Reshaping a nanobody against a Youngiibacter DUF1934 protein

The target is a DUF1934 domain-containing protein from Youngiibacter: MGKATIYIINKKPDEEPIEVVYKGSYSEGKEHSVVEYDESDLTGMEGIRTRINIYPDHMEIVRTGNLNARLKFKEGYIDSILYKMQYGTIAMEVSTEKLDIRKVENGYDILVRYDLEVKGDYKDKNDMSIRIVKS

The starting nanobody, numbered sequentially along its chain: QVQLQESGGGLVQPGGSLRLSCAASGSLFFINTIGWYRQAPGKQREQVATITNDGRTNYADSVKGRFTISRDNAKNTVYLQMNSLKPEDTAVYYCNARMQLGGPFSIDSWGQGTQVTVSS

Predicted structure:
Amino acid sequence: MGKATIYIINKKPDEEPIEVVYKGSYSEGKEHSVVEYDESDLTGMEGIRTRINIYPDHMEIVRTGNLNARLKFKEGYIDSILYKMQYGTIAMEVSTEKLDIRKVENGYDILVRYDLEVKGDYKDKNDMSIRIVKS
Amino acid sequence: QVQLQESGGGLVQPGGSLRLSCAASGSLFFINTIGWYRQAPGKQREQVATITNDGRTNYADSVKGRFTISRDNAKNTVYLQMNSLKPEDTAVYYCNARMQLGGPFSIDSWGQGTQVTVSS
Repeated sequence: MGKATIYIINKKPDEEPIEVVYKGSYSEGKEHSVVEYDESDLTGMEGIRTRINIYPDHMEIVRTGNLNARLKFKEGYIDSILYKMQYGTIAMEVSTEKLDIRKVENGYDILVRYDLEVKGDYKDKNDMSIRIVKS
Repeated sequence: QVQLQESGGGLVQPGGSLRLSCAASGSLFFINTIGWYRQAPGKQREQVATITNDGRTNYADSVKGRFTISRDNAKNTVYLQMNSLKPEDTAVYYCNARMQLGGPFSIDSWGQGTQVTVSS
């Protein structure tokens, strides 16, 4: 397990981008890489650990602790997920329109265009970038 | 599933006051951070004030000391008291309910907006 810095920017239409930066760990396996970091009070997410599993053509974001969820991003894929929180559970769909995963010299550059939907109630569009920099 | 209805906008002279209300319906209102945002013609929407489920507040520098956000969980309503209004406060004011899902992930519900016009 090495050290990494994880930069995440997410943008919804007509809104300012949200940028967060994490210090975490990484490991590389034969078929995928793993990045892990703790969420913090600064993002309102104390007590949550996040793991990103990075494959050549898809990635998974797994959250555990005070919030539990597993999201799969794969181009053309619709993921039906449960976001389990201390005070309730939300059923959602995450649809990946575009996904570009690039392994670079010192980590990864990942671009994701996705829609997030709660059936009958909520839908938005998102452009997310994830840059992973090995230390 | 939070639906939001703003009210209380209108025309007011500089130095005057207005109180905006944001009535929410649906489940889980009490877990959302509620915020007021505003957008003037040709400008980007900007955050004005937010209040968390446990009552912590945040204000844009341009409104500190003049605006007060509060919430009444029994009525599922959030208020924005706007005092000492200036022509620069003229905008459509939107209520937002934000549920944090981790990192930059969130669910956002928006109201339709209410016009505030400050003119002499």

Every structure and binding outcome here comes from computation, not experiment.

The first mutant is R98V/Q100W, in the binder's CDR3 loop. R98 forms a salt bridge with target E15, and Q100 hydrogen-bonds to the backbone of target T43. Predicted affinity falls, and the starting design remains the incumbent. The mutant has no reliable pose, though trading polar partners for hydrophobic side chains is a plausible cost.

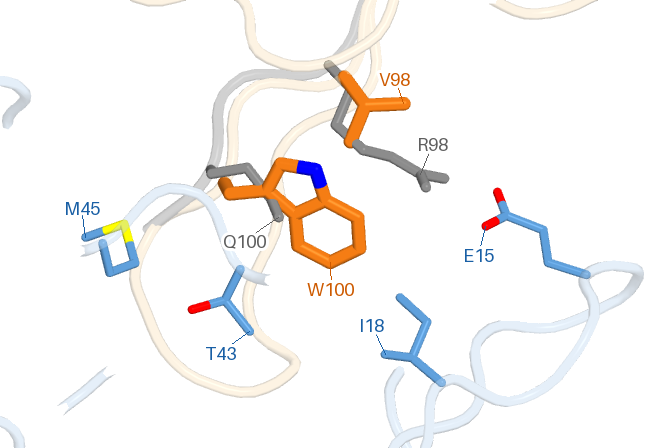
R98V/Q100W near target E15 and T43, with old side chains gray, new ones orange and target residues blue. In every panel, a dashed line is a polar contact in that particular model; the text counts only contacts that most of the models share.

Next comes Q100D/F105R/I107T. Besides Q100, this replaces F105, which rests against target I61, L71, F73 and M128, and I107, which lies on target Y122. The mutant is far inferior by the score and cannot be placed confidently. Arginine in a hydrophobic pocket is a likely problem, but the swaps cannot be separated.

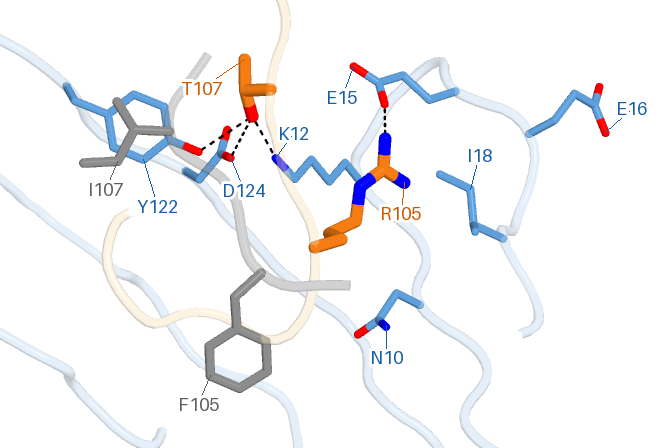
F105R and I107T, shown with target K12, E15, Y122 and D124.

G102D/S106D changes residues that hydrogen-bond through their backbones, G102 to target R63 and S106 to target K12. Predicted affinity is much lower, and no dependable pose emerges. Aspartates might seem suited to these basic partners, but backbone bonds depend on loop shape, which the swaps may disturb.

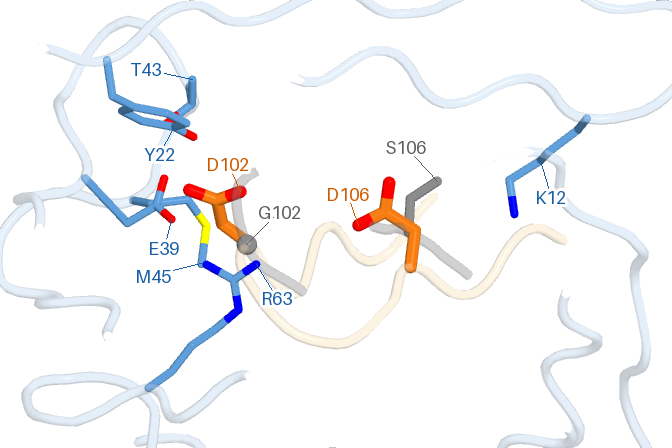
G102D/S106D laid onto the incumbent's pose, near target K12, E39 and R63.

In P104F/I107P, the outgoing proline touches target I8, N10 and I18, and the isoleucine touches target Y122. The pair is expected to hurt badly. The new contacts are uncertain, but moving a proline shifts where the backbone is rigid and could reshape CDR3.

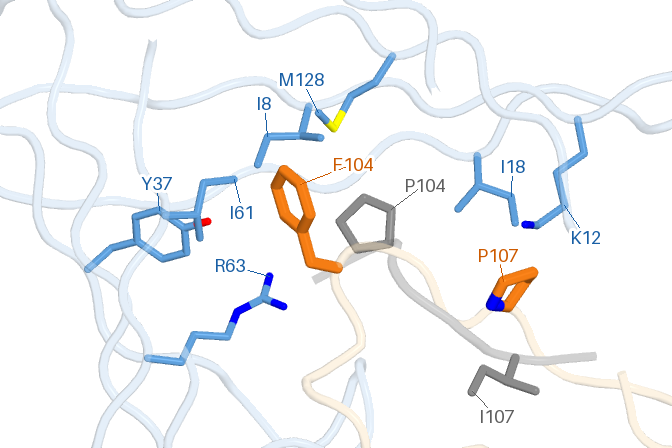
P104F/I107P with target I8, I18, I61 and R63.

Q100E/I107V makes an acid of the glutamine bonded to target T43 and shortens the isoleucine on target Y122. Predicted affinity rises, making this the incumbent. E100 only grazes target M85, while V107 settles against target L116 and V118. Binder F30 and W110 gain contact with target Y87 and Y122, respectively. A better-seated loop may explain the gain, though neither swap alone can be credited.

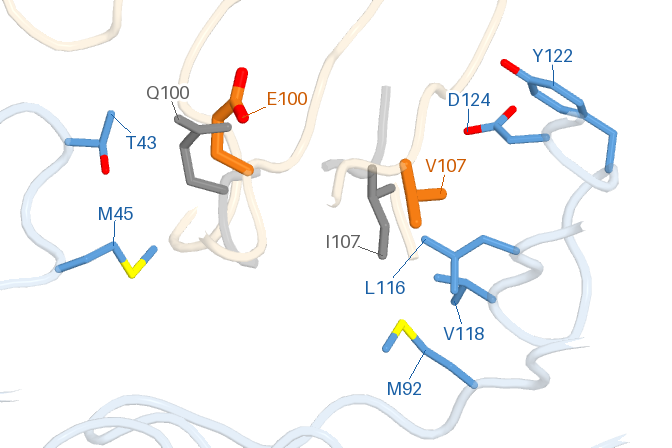
Q100E/I107V among target T43, M45, L116, V118 and Y122.

G102D/F105I replaces the glycine bonded to target R63 and the ring nestled among target I61, R63, L71, F73, Y114 and M128. Predicted affinity falls sharply. There is no trustworthy pose to inspect; lost glycine flexibility or a poor fit for branched isoleucine could be responsible.

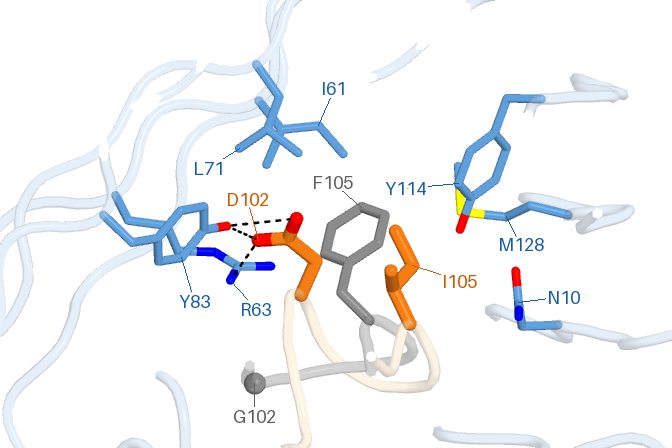
G102D/F105I with target I61, R63, L71 and Y114.

D108N/S109Y moves along CDR3. D108 has a salt bridge to target K12 and a backbone bond to target D124, but sits near the like charges of target E15 and D124. S109 just brushes target D121 and Y122. This mutant is superior by the score and takes over. N108 bonds through its backbone to target Y122, while Y109 lies against that tyrosine and hydrogen-bonds to target D121. Less repulsion and more packing probably outweigh losing the salt bridges from binder positions 98 and 108.

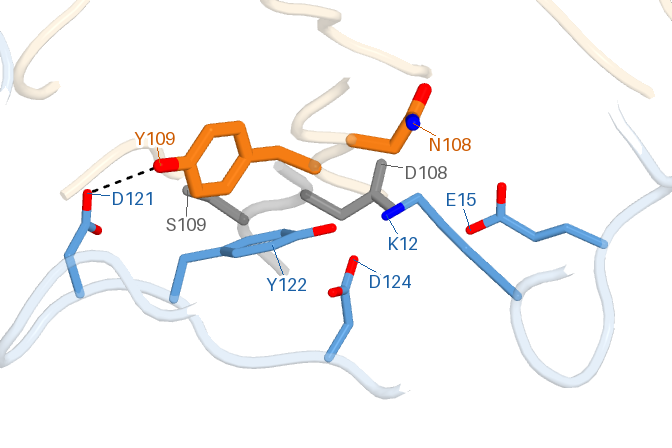
D108N/S109Y beside target K12, E15, D121, Y122 and D124.

F29L/E100Q/Y109S alters F29 in CDR1, which leans on target Y87, and reverts both the lightly engaged E100 and Y109, the partner of target D121 and Y122. Predicted affinity is lower. L29 keeps the contact and Q100 stays peripheral, but S109 hardly reaches target Y122. Losing the tyrosine is a likely contributor, even though binder R98 regains its salt bridge.

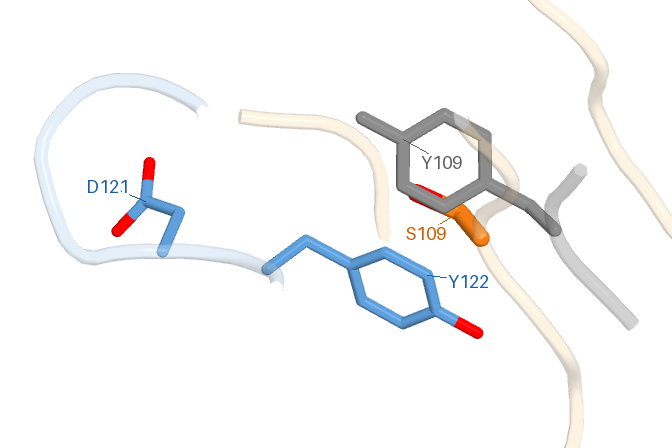
Y109S next to target D121 and Y122.

F29S/R56S/F105M spans all three CDRs. F29 touches target Y87, R56 has no lasting contact, and F105 occupies the pocket around target L71 and Y114. The combination is expected to help and becomes the incumbent. S29 scarcely meets the target, and S56 has no stable contact. M105 keeps target L71 and Y114, while binder L101 gains target L116 and binder P104 gains target I18 and V20. Flexible methionine may let its neighbors settle, although its effect is not isolated.

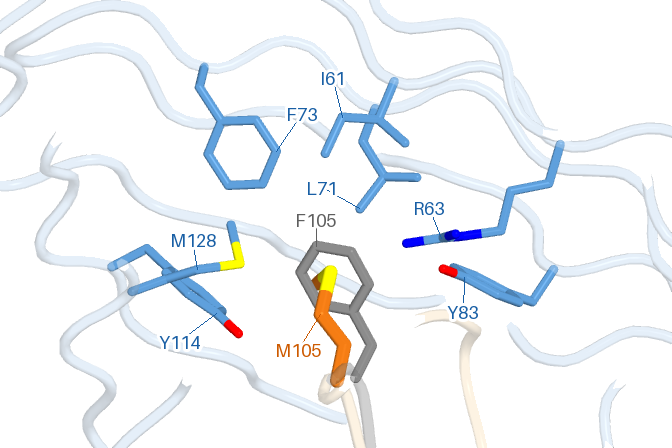
F105M among target I61, L71, F73, Y114 and M128.

F30R/L101T replaces two hydrophobic residues: F30 covers target M85, G88 and I90, and L101 meets target Y83, M92 and L116. By the score, the result is far inferior. R30 still touches target M85 and I90 and bonds to the backbone of target T89. T101 keeps its backbone bonds but misses target L116. Polar side chains probably suit these greasy surfaces poorly.

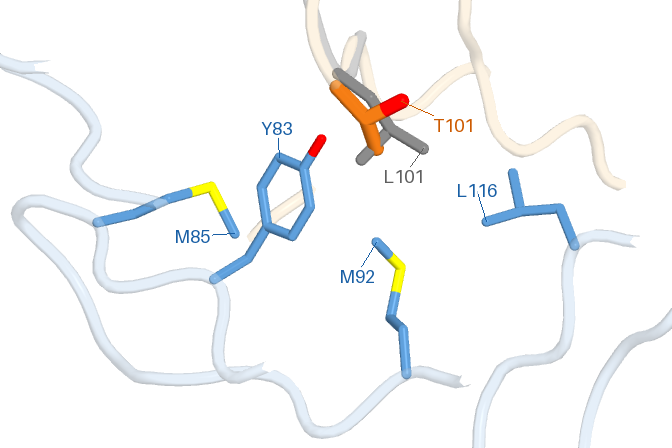
L101T with target Y83, M85, M92 and L116.

With M99L/G102Y, the swaps fall on a methionine against target M85 and I90 and the glycine bonded to target R63. Predicted affinity falls steeply. L99 retains only target M85. Y102 spreads over target I61, R63, A69, L71 and Y83, but its backbone bond is gone, as is that from binder G103 to target E39. Added packing apparently cannot repay these losses.

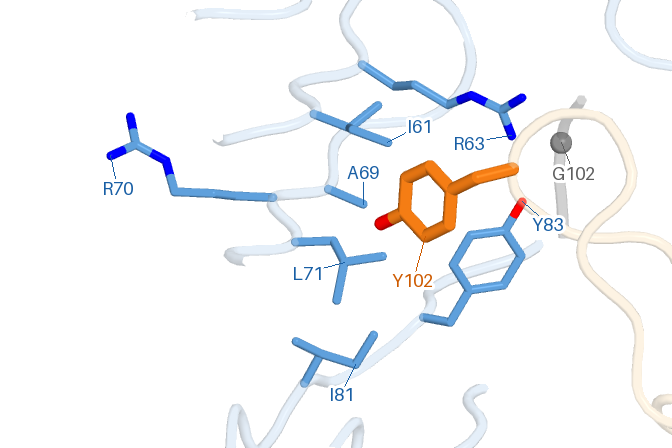
G102Y among target I61, R63, A69, L71 and Y83.

G103M/Y109F adds a side chain where the binder's backbone bonds to target Y22 and E39, and removes the hydroxyl from the tyrosine bonded to target D121. Together they are expected to hurt greatly. M103 touches target V20 and T43 without those backbone bonds, and F109 holds no steady contact. Both sites lose hydrogen bonds, so either may be responsible.

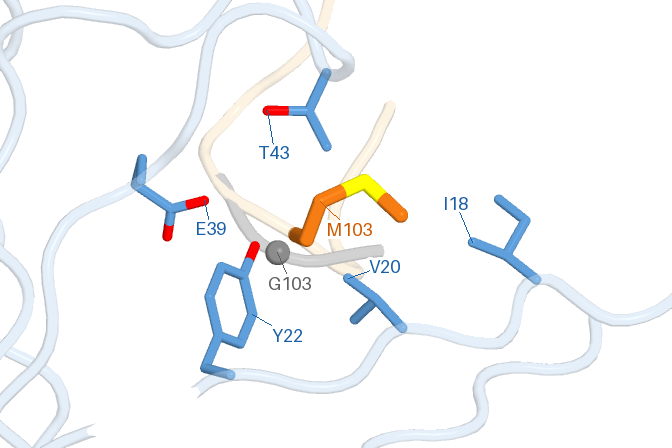
G103M near target V20, Y22, E39 and T43.

F30L/L101V puts smaller hydrophobic residues where F30 meets target M85, G88 and I90 and L101 meets target Y83, M92 and L116. It is inferior by the score. L30 reaches only target M85, and V101 falls short of target L116, suggesting that reach matters as well as hydrophobicity.

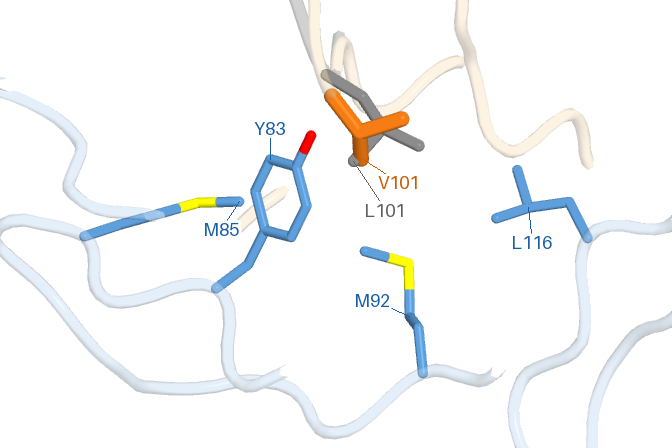
L101V with target Y83, M92 and L116.

F30E/L101S/S106I changes the same two packing residues plus S106, whose backbone bonds to target K12. Predicted affinity is far lower, with no convincing pose. Stripping hydrophobic surface from binder positions 30 and 101 is a reasonable suspect, though the isoleucine may contribute.

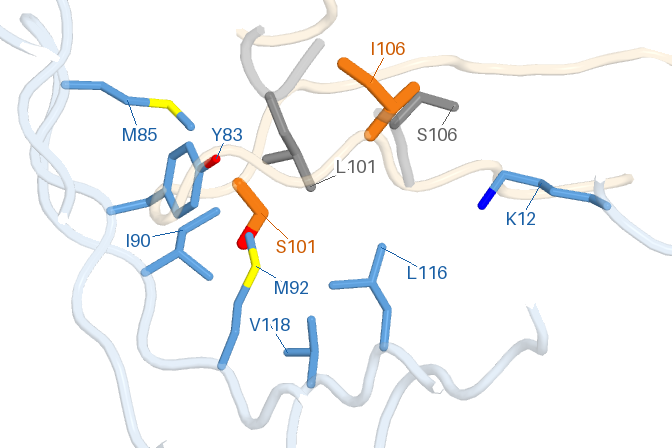
L101S and S106I laid onto the incumbent's pose, with target K12, Y83, M92 and L116.

G103H/Y109H revisits the glycine bonded to target Y22 and E39 and the tyrosine on target D121 and Y122. The swaps are expected to hurt. H103 finds different partners, including the backbones of target I8 and I18, while H109 keeps target Y122 but loses D121. The new bonds may only partly compensate for the old.

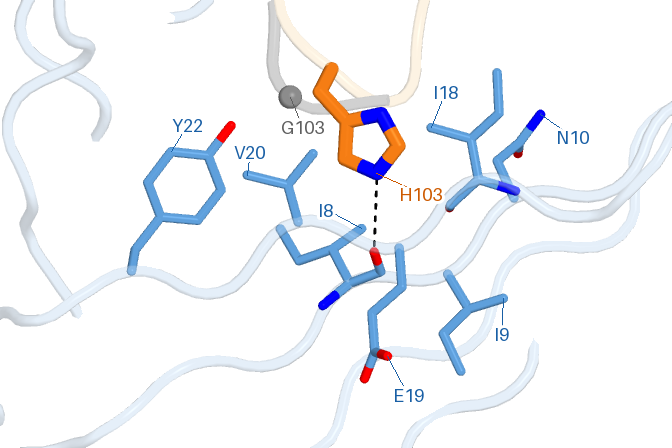
G103H among target I8, I18, V20 and Y22.

G103S/Y109N tries small polar residues at those same sites, facing target Y22 and E39 and target D121 and Y122. Here predicted affinity falls a long way. S103 touches target T43 but lacks the glycine's backbone bonds, and N109 makes no persistent contact. Serine, histidine and methionine all lose those bonds, hinting that they need a shape glycine adopts most easily.

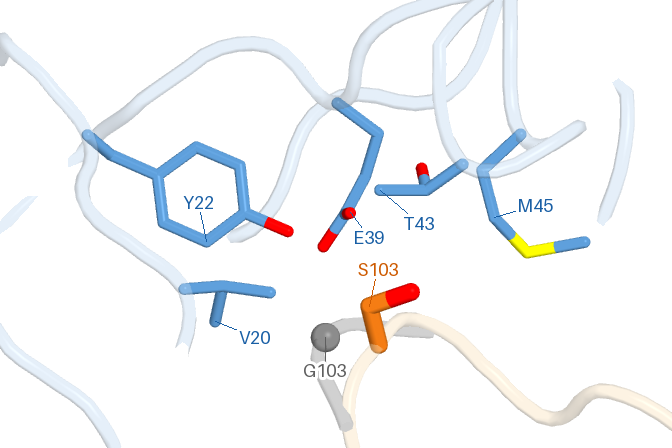
G103S near target Y22, E39 and T43.

F30G/N108D/Y109S removes the rings resting on target M85 and Y122 and changes N108, which hydrogen-bonds to target E15. The mutant is inferior by the score. G30 and S109 make only glancing contact. D108 recovers the salt bridge to target K12, but again sits near target E15 and D124. Lost packing and renewed repulsion probably both count.

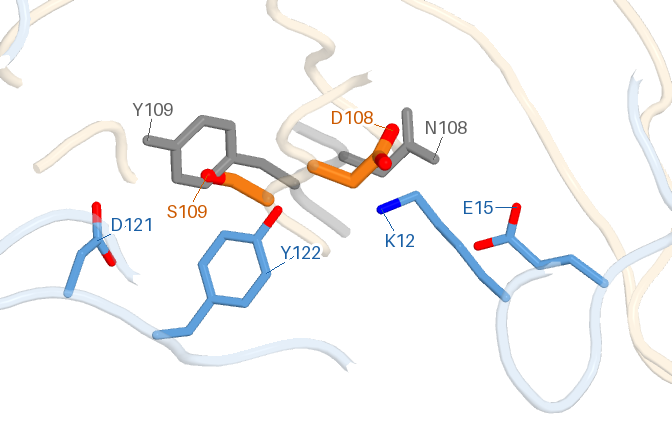
N108D and Y109S beside target K12, E15, D121 and Y122.

S29F/V107I restores two starting residues where S29 skims target Y87 and V107 rests on target Y122. Predicted affinity is about unchanged, so the incumbent stays. F29 lies against target Y87 and G88, and I107 keeps target Y122. Both positions seem tolerant of these swaps, unless opposing effects cancel.

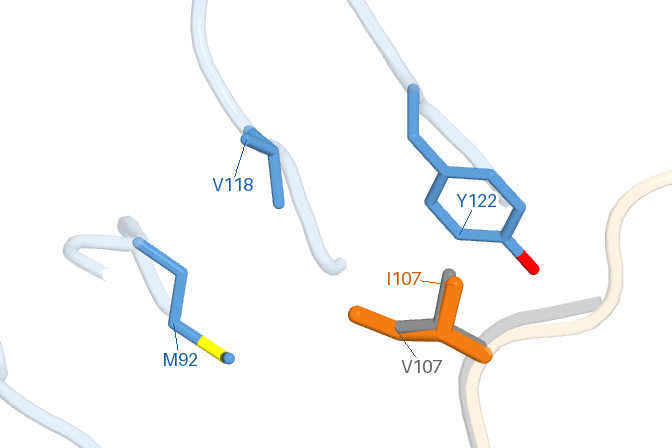
V107I with target M92, V118 and Y122.

The best design overall carries F29S/R56S/Q100E/F105M/I107V/D108N/S109Y: QVQLQESGGGLVQPGGSLRLSCAASGSLSFINTIGWYRQAPGKQREQVATITNDGSTNYADSVKGRFTISRDNAKNTVYLQMNSLKPEDTAVYYCNARMELGGPMSVNYWGQGTQVTVSS

Its predicted affinity is far higher than the starting nanobody's, and its interface is modelled with moderate confidence.

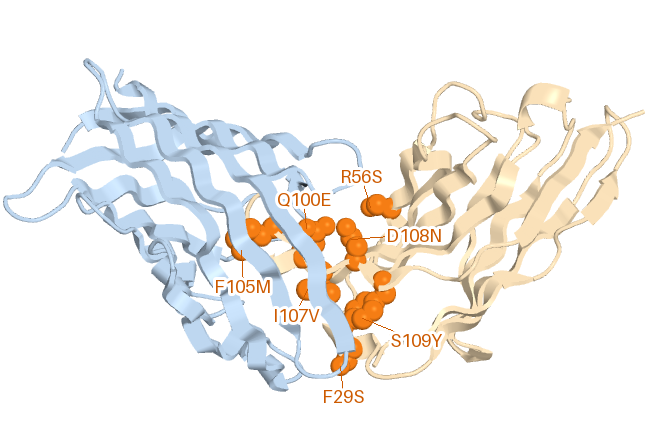
The final complex, with the target pale blue, the binder pale orange and side chains that differ from the start as orange spheres.

The predictions favor a binder that works mainly through CDR3 positions 99 to 110, supported by F30 in CDR1. Because every mutant combines swaps, preferences at single positions are inferences. Hydrophobic side chains need enough reach: F30 and M99 for target M85 and I90, L101 for target Y83, M92 and L116, and P104 for target I8, I18 and V20. Methionine, or the original phenylalanine, at binder position 105 suits the pocket around target L71, and valine or isoleucine serves at 107.

The predictions also favor keeping binder G102, G103 and S106, whose backbones bond to target R63, Y22, E39 and K12. Near the target's acidic E15, D121 and D124, they prefer neutral N108 paired with Y109, which offers both a ring and a hydroxyl. They argue against side chains on either glycine, moving the proline, shorter or polar residues at binder positions 30 and 101, a charge at 105 and an acid at 108.